The starting design was an 86-residue, mostly helical minibinder, modelled against a bacterial DUF6970 domain-containing protein.

Target: MYRLGILVFFLLLAGCSSGTQSENPKWVDRMIHQFESEPVGNPPQSIWRYEYQGQIVYYVPPQCCDQFSSLYDAGGDVICAPDGGLTGSGDGRCKDFISQRTAETLIWEDPGTR

Starting binder: QSLIERIIEVLEEMLELAEETGDFKPFYFYAAFIDLLRKGESKEAVRERLSKYSESQLEFMLRSPKRELRRARRRYRRRRRRRRRQ

The predicted pose of the binder on its target:
Amino acid sequence: MYRLGILVFFLLLAGCSSGTQSENPKWVDRMIHQFESEPVGNPPQSIWRYEYQGQIVYYVPPQCCDQFSSLYDAGGDVICAPDGGLTGSGDGRCKDFISQRTAETLIWEDPGTR
Amino acid sequence: QSLIERIIEVLEEMLELAEETGDFKPFYFYAAFIDLLRKGESKEAVRERLSKYSESQLEFMLRSPKRELRRARRRYRRRRRRRRRQ
Repeated sequence: MYRLGILVFFLLLAGCSSGTQSENPKWVDRMIHQFESEPVGNPPQSIWRYEYQGQIVYYVPPQCCDQFSSLYDAGGDVICAPDGGLTGSGDGRCKDFISQRTAETLIWEDPGTR
Repeated sequence: QSLIERIIEVLEEMLELAEETGDFKPFYFYAAFIDLLRKGESKEAVRERLSKYSESQLEFMLRSPKRELRRARRRYRRRRRRRRRQ
């Protein structure tokens, strides 16, 4: 006599917590800490992540006054200035960044409360 | 001395250190101004751009690069000590 018992265990609660969003590279966390130790910018500083040319990149907008923006690779090396500078058009090294970037993610924005 | 002239002095010190070390990365946000200083009409071009800013913008443009310059100088002194021991 054969008995086929199918016990389906759906008691595995999804212990997949939505993870914290804190898997930044260490250099990004250091940059955030540095910005937090400085006076609040005007506008407040921010850091953004994108996909660009098949890679993860980090964008930091200019703070004021004809400063360059900075686009960093995942290792924290500057690739280019997409915008800012004397003309607002950056350093000319990544003219297609604005039109080609995808997966926009805000990493950090200075809350401005200090 | 005016805020504009003080800012120019800080930018000139950044340029000097970047040329000595061969490393412009610590100053990348200011590279547009540093590039103007490297050209033959350098100070007047920088002065003209800065004259368009408000006093609060000029105060920011003085404090922020002074902080970056101090950080870069500390790093440079550490590298010099290491090379002298080798």

All structures and binding effects here came from computation and are plausible estimates rather than measurements.

The binder sat mostly on the target's loops. Its Y28, F29, A31 and A32 gathered around target F68, with F29 making a backbone-to-backbone hydrogen bond to it. Binder F33, R49, Y53, Q57, F60 and M61 lined the target loop from Q63 to Q67, while L36 and R49 rested on target L86. At the edges, binder K25 formed a salt bridge with target D77, and binder R67 and R71 paired with target E38. Each mutant was compared with its parent, the best design at that point.

## Mutant 1: Y53V+F60S

Y53V+F60S was expected to weaken binding sharply. In the parent, Y53 lay against target C65 and hydrogen bonded to its backbone and to target D66, while F60 covered target Q63 and C64. The mutant could not be placed reliably, so its contacts were unknown. Valine lacks tyrosine's reach and hydroxyl, and serine offers little packing surface, so the pair plausibly stripped support from this target loop. The starting design remained the parent.

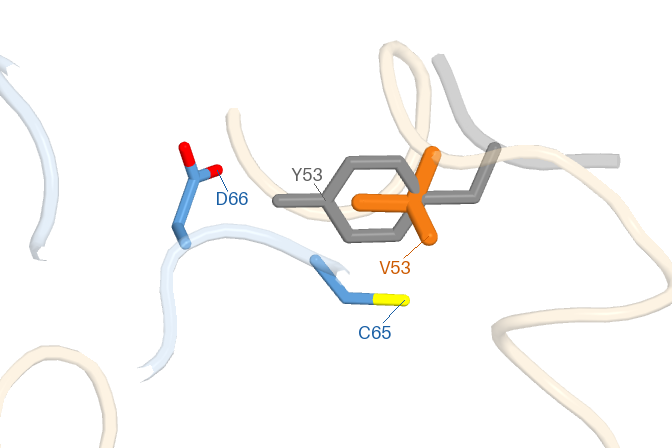
Y53V overlaid on the parent's pose near target C65 and D66, with the old side chain gray, the new one orange and target residues blue. Only one of the repeated predictions is pictured each time, with dashes for its possible hydrogen bonds; the description keeps to bonds found in a majority of the models.

## Mutant 2: A32R+R49M

In silico, the A32R+R49M variant's affinity fell far below the parent's. A32, in the second helix, had tucked its methyl against target F68. R49, in the third, had formed a salt bridge with target D66 and both packed on target L86 and hydrogen bonded to its backbone. No dependable pose emerged. Methionine cannot make those polar interactions, and arginine may have been too bulky at 32, but the effects could not be separated.

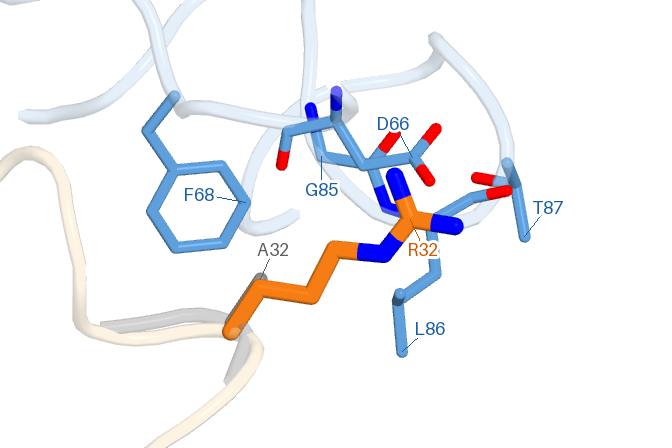
A32R overlaid on the parent's pose, with target D66, F68 and L86.

## Mutant 3: F29Y+A32L

Relative to the parent, F29Y+A32L seemed to disfavor complex formation in the model. F29 had pressed on V60 and S70 in the target's strands, close to where A32 met target F68. Both mutations added bulk, and one put a hydroxyl into a partly nonpolar contact. Crowding was a reasonable suspicion, although the mutant's placement was too uncertain to confirm it.

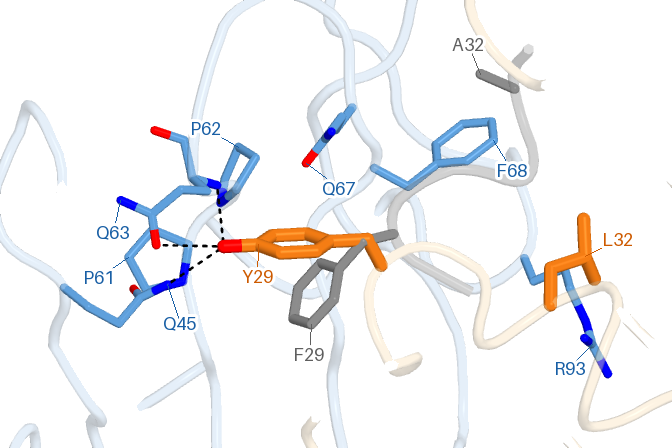
F29Y+A32L, with target residues including Q45, Q63, Q67 and F68.

## Mutant 4: F33Y

Predicted binding with F33Y improved greatly. F33, in the second helix, already lay against target C65 and D66. Tyrosine preserved that packing and added a hydrogen bond to the C65 backbone. Nearby, binder Y53 gave up its own bond to that backbone and settled against D66, and binder F60 gained contact with target G41. Binder Y28 lost its bond to the backbone of target A81, and binder Q57 left C65.

The only chemical difference was a hydroxyl, so the likely lesson was that this site suits an aromatic ring with a polar tip that can reach the loop's backbone. This mutant became the parent.

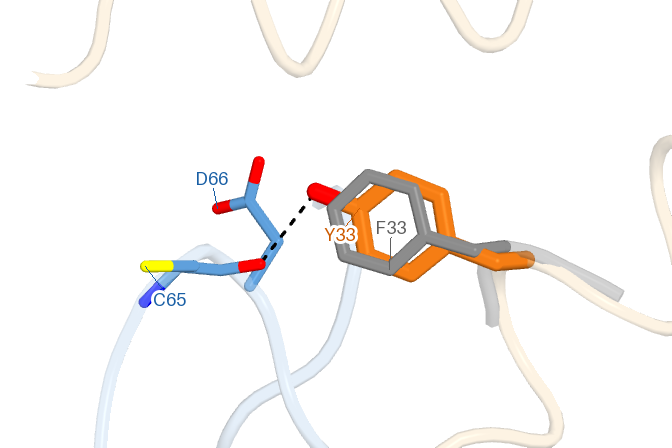
F33Y beside target C65 and D66.

## Mutant 5: Y33F+L36K

Y33F+L36K was expected to weaken binding substantially. Back as phenylalanine, residue 33 lost its hydrogen bond and packing with target C65, retaining only target D66. K36 merely grazed target L86, where leucine had made a natural nonpolar match. Given the previous result, undoing Y33 could have explained the drop by itself, so the cost of the lysine remained unclear.

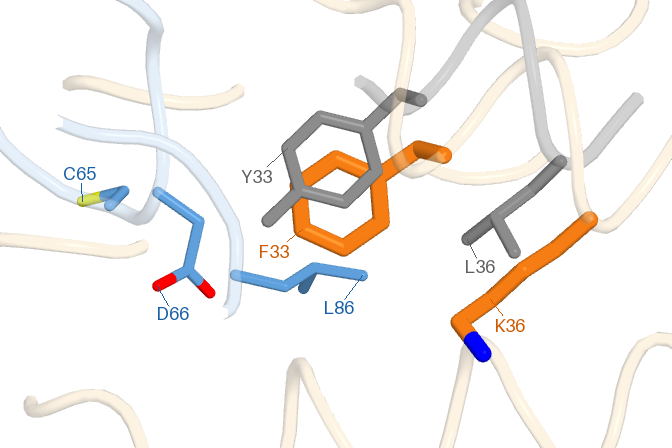
Y33F+L36K with target C65, D66 and L86.

## Mutant 6: Y28M

The Y28M variant's computed affinity declined relative to the parent. Y28, in the loop before the second helix, had spread over target V78, C80 and A81 and hydrogen bonded to target D91. Methionine kept V78 and A81 and picked up target S70, but lost C80 and the hydrogen bond. Nonpolar packing alone apparently did not make up for a side chain with a polar anchor.

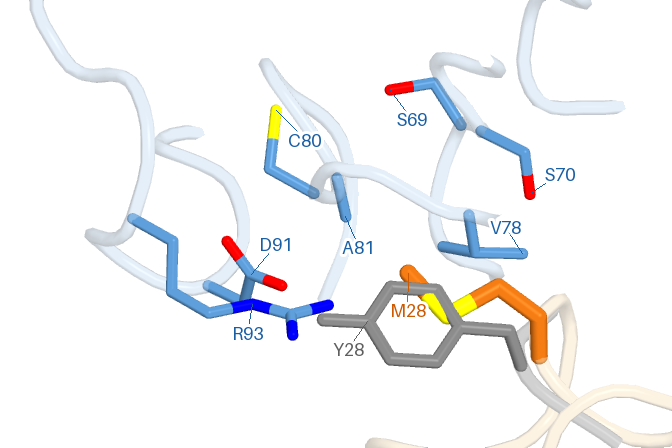
Y28M among target S70, V78, C80, A81 and D91.

## Mutant 7: A32S

Compared with the parent, A32S seemed to strongly disfavor the modelled complex. Alanine had packed on target F68, whereas serine touched target L86 and hydrogen bonded to its backbone. Binder Y28 even gained hydrogen bonds to target A81 and R93, so the contacts did not readily explain so large a loss. Possibly a hydroxyl was costly to bury beside F68, or serine supported the helix less well. Together with the arginine and leucine mutants, this suggested a site suited to something both small and nonpolar.

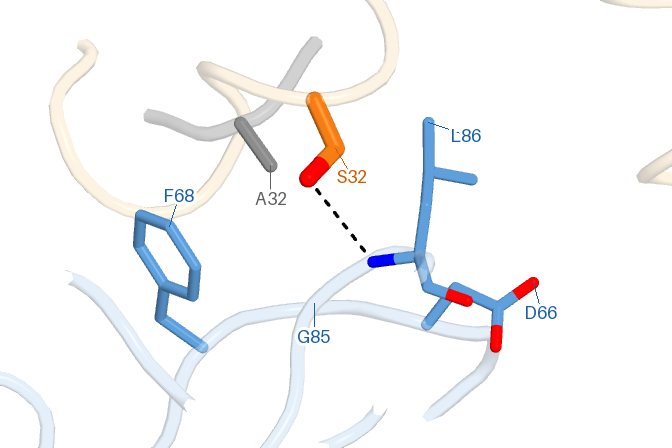
A32S near target F68, G85 and L86.

## Mutant 8: F29L+R49E

Predicted binding with F29L+R49E worsened severely, and the binder adopted a different pose. Residue 29 lost target V60 and S70 and its backbone bond to target F68, only brushing target F35, Q45 and Q63. E49 ended up against F68, away from arginine's former partners, target D66 and L86. In the old pose, glutamate would have faced the like charge of D66. That repulsion, the missing ring at 29, or both may have driven the move.

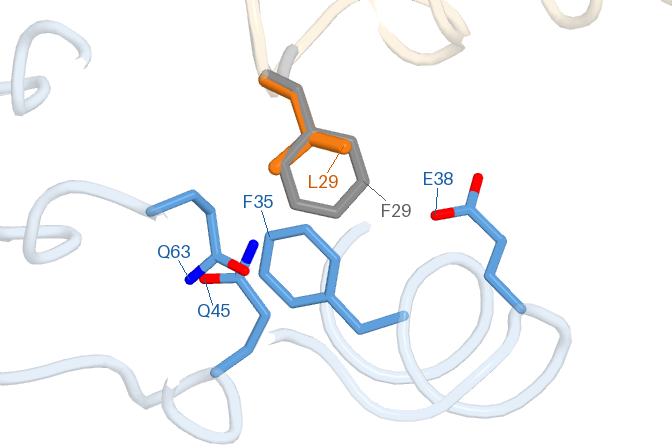
F29L with the old binder overlaid on the new pose, near target F35, E38, Q45 and Q63.

## Mutant 9: Y53K

Y53K was expected to weaken binding. Tyrosine, in the loop after the third helix, had packed on target C65 and D66 and hydrogen bonded to D66 through both its side chain and its backbone. Lysine stayed on C65 and formed a salt bridge with D66, but binder Y33 lost its hydrogen bond and packing with C65. The ring at 53 probably helped organize this cluster, and a flexible positive charge added less than it displaced, perhaps because binder R49 already paired with D66.

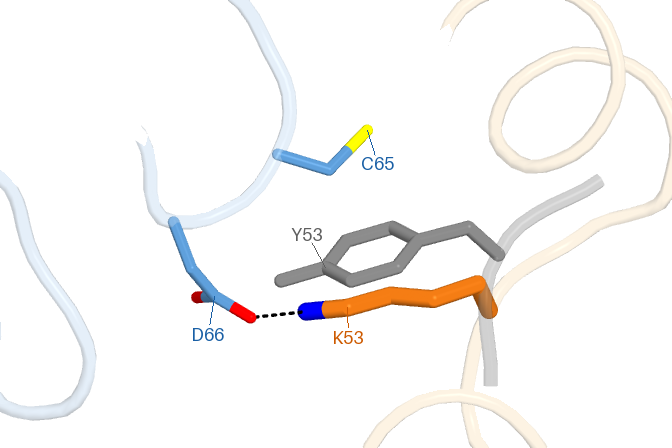
Y53K beside target C65 and D66.

## Mutant 10: Y28M+F60S

In silico, the Y28M+F60S variant's affinity dropped below the parent's. M28 again lay on target S70, V78 and A81 without the bond to target D91. In the fourth helix, S60 traded phenylalanine's packing on target G41, Q63 and C64 for contact and a hydrogen bond with target N42. Y28M alone had fared similarly, so the serine brought no rescue and no obvious further penalty. That hinted that Y53V had been the greater problem in the first mutant, although the parent had since changed.

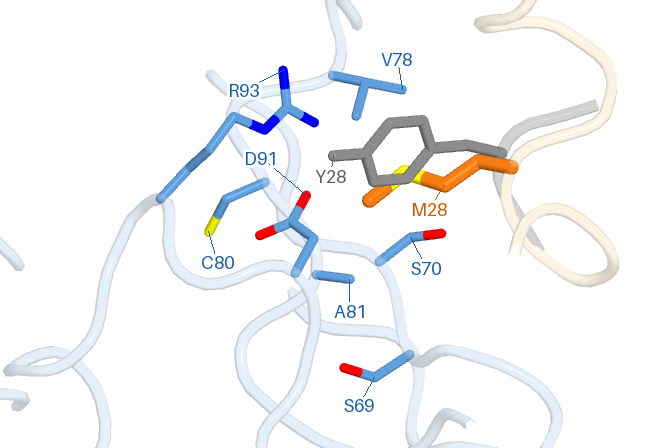
Y28M in the double mutant, with target S70, V78, C80, A81 and D91.

## Mutant 11: Y28Q+R63K

Relative to the parent, Y28Q+R63K seemed to favor complex formation in the model. Glutamine gave up target C80, A81 and D91, but packed on target S70 and V78 and hydrogen bonded to the backbone of target S69. Unlike methionine, it supplied a replacement polar anchor. At binder position 63, lysine rested on target P39 just as arginine had. The visible change was at 28, but neither mutation was tested alone, so the credit belonged to the pair. Both were carried into the new parent.

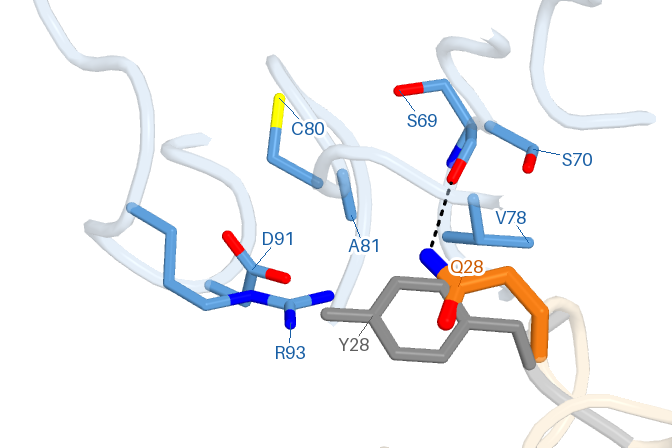
Y28Q with target S69, S70, V78, C80, A81 and D91.

## Mutant 12: A32M+S64R

Computed binding with A32M+S64R worsened markedly. In this parent, A32 nestled against target F68 and L86, while S64 hardly reached target E38. The mutant had no trustworthy pose. Arginine near a glutamate was chemically reasonable, so suspicion fell more on forcing a long methionine into alanine's space, consistent with the other enlargements at 32.

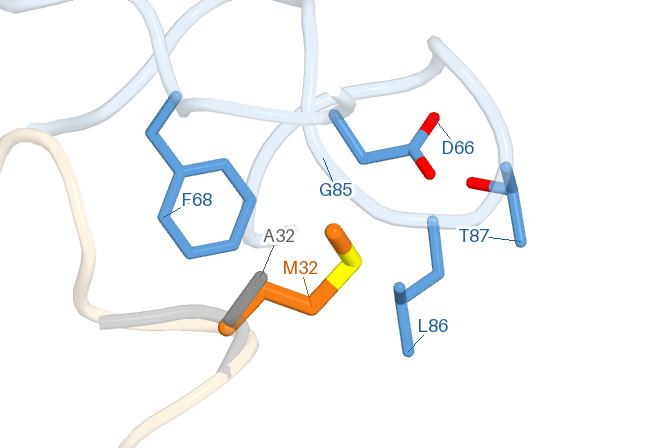
A32M overlaid on the parent's pose, with target D66, F68 and L86.

## Mutant 13: Y33I+R67Q

Y33I+R67Q was expected to weaken binding considerably. Isoleucine still touched target D66 but lost tyrosine's packing on target C65 and its hydrogen bonds to C65 and D66. Binder R67 had lain on target E38 and bonded to the backbone of target S37, whereas glutamine only skimmed target E38 and P39. Binder Q28 also lost its bond to target S69. The result fitted a need for tyrosine at 33, though removing a positive charge near E38 may have contributed.

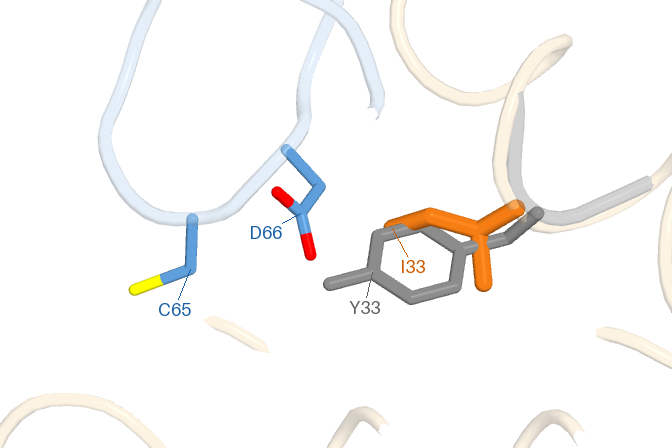
Y33I beside target C65 and D66.

## Mutant 14: Q28N+R49F

The Q28N+R49F variant's predicted affinity fell well short of the parent's, and the complex could not be modelled with confidence. Asparagine kept the amide of Q28 but, being shorter, may not have reached the backbone of target S69. Phenylalanine at 49 could replace neither the salt bridge to target D66 nor the hydrogen bond to target L86. Either loss could have mattered.

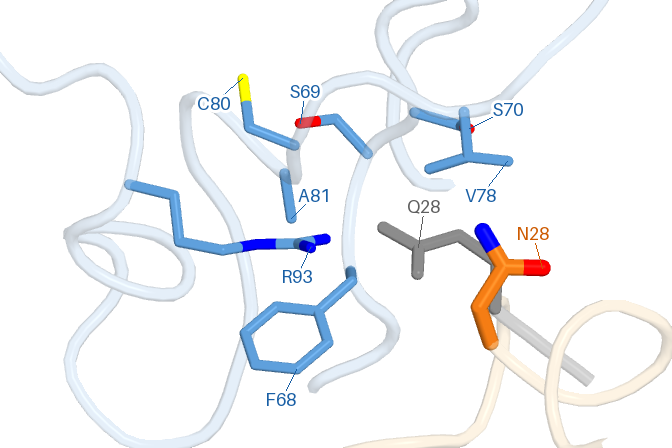
Q28N overlaid on the parent's pose, with target S69, S70 and V78.

## Mutant 15: L36F+R49N

Against the parent, L36F+R49N seemed to heavily disfavor the predicted complex. L36 and R49 had both leaned on target L86, and the mutant yielded no credible pose. Phenylalanine may have crowded that contact, while asparagine lacked the charge and probably the length to link target D66 and L86. Every replacement of R49 had now fared very poorly, though always alongside another mutation.

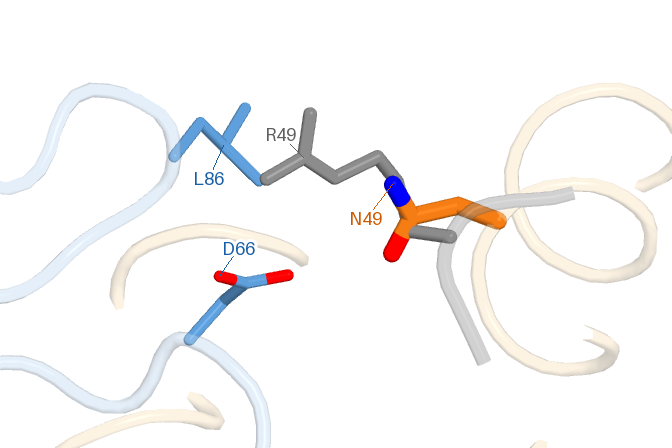
R49N overlaid on the parent's pose, with target D66 and L86.

## Mutant 16: A31M+S64K

Predicted binding with A31M+S64K improved. M31 packed on target F68, as alanine had, and K64 made only glancing contact with target E38 and Q67, where serine had grazed E38. These similar contacts did not clearly explain the gain. Methionine may have covered more of the F68 ring, and lysine may have complemented the acidic E38, but neither was isolated. Both mutations were kept.

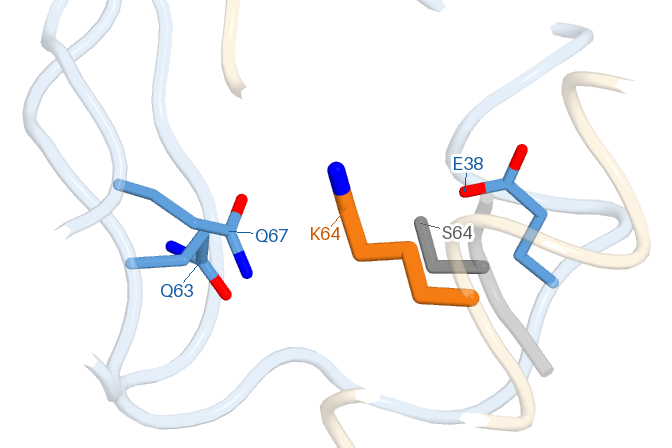
S64K near target E38, Q63 and Q67.

## What the predictions favor

The best design overall carried Y28Q+A31M+F33Y+R63K+S64K. It had a confidently modelled interface and was predicted to bind far better than the start.

Final binder: QSLIERIIEVLEEMLELAEETGDFKPFQFYMAYIDLLRKGESKEAVRERLSKYSESQLEFMLKKPKRELRRARRRYRRRRRRRRRQ

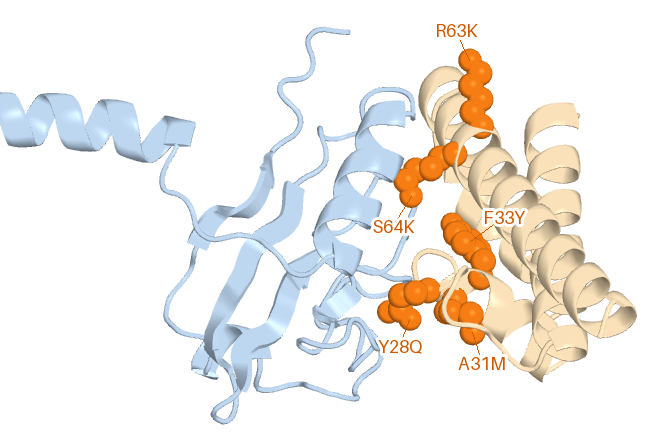
The final complex, with the target pale blue, the binder pale orange and side chains that differ from the start as orange spheres.

The predictions favored a binder that gripped target C65 and D66 with a mix of packing and polar interactions. Tyrosine at binder 33 had the clearest support, followed by tyrosine over lysine at 53. Arginine at 49, linking target D66 and L86, appeared worth preserving, as did leucine at 36, although both were only changed in double mutants.

Around target F68, the models preferred alanine at binder 32 and accommodated methionine at 31. Phenylalanine at 29 remained the best-supported choice against target V60 and S70. Position 28 seemed to suit a long side chain able to hydrogen bond, such as glutamine reaching target S69. At the rim, the best design kept positive residues near target D77 and E38, and position 60 looked more forgiving than the core.

The changes to avoid, on these predictions, were bulk or polarity at 32, removal of the tyrosines at 33 and 53, a neutral or acidic residue at 49, and purely nonpolar packing at 28.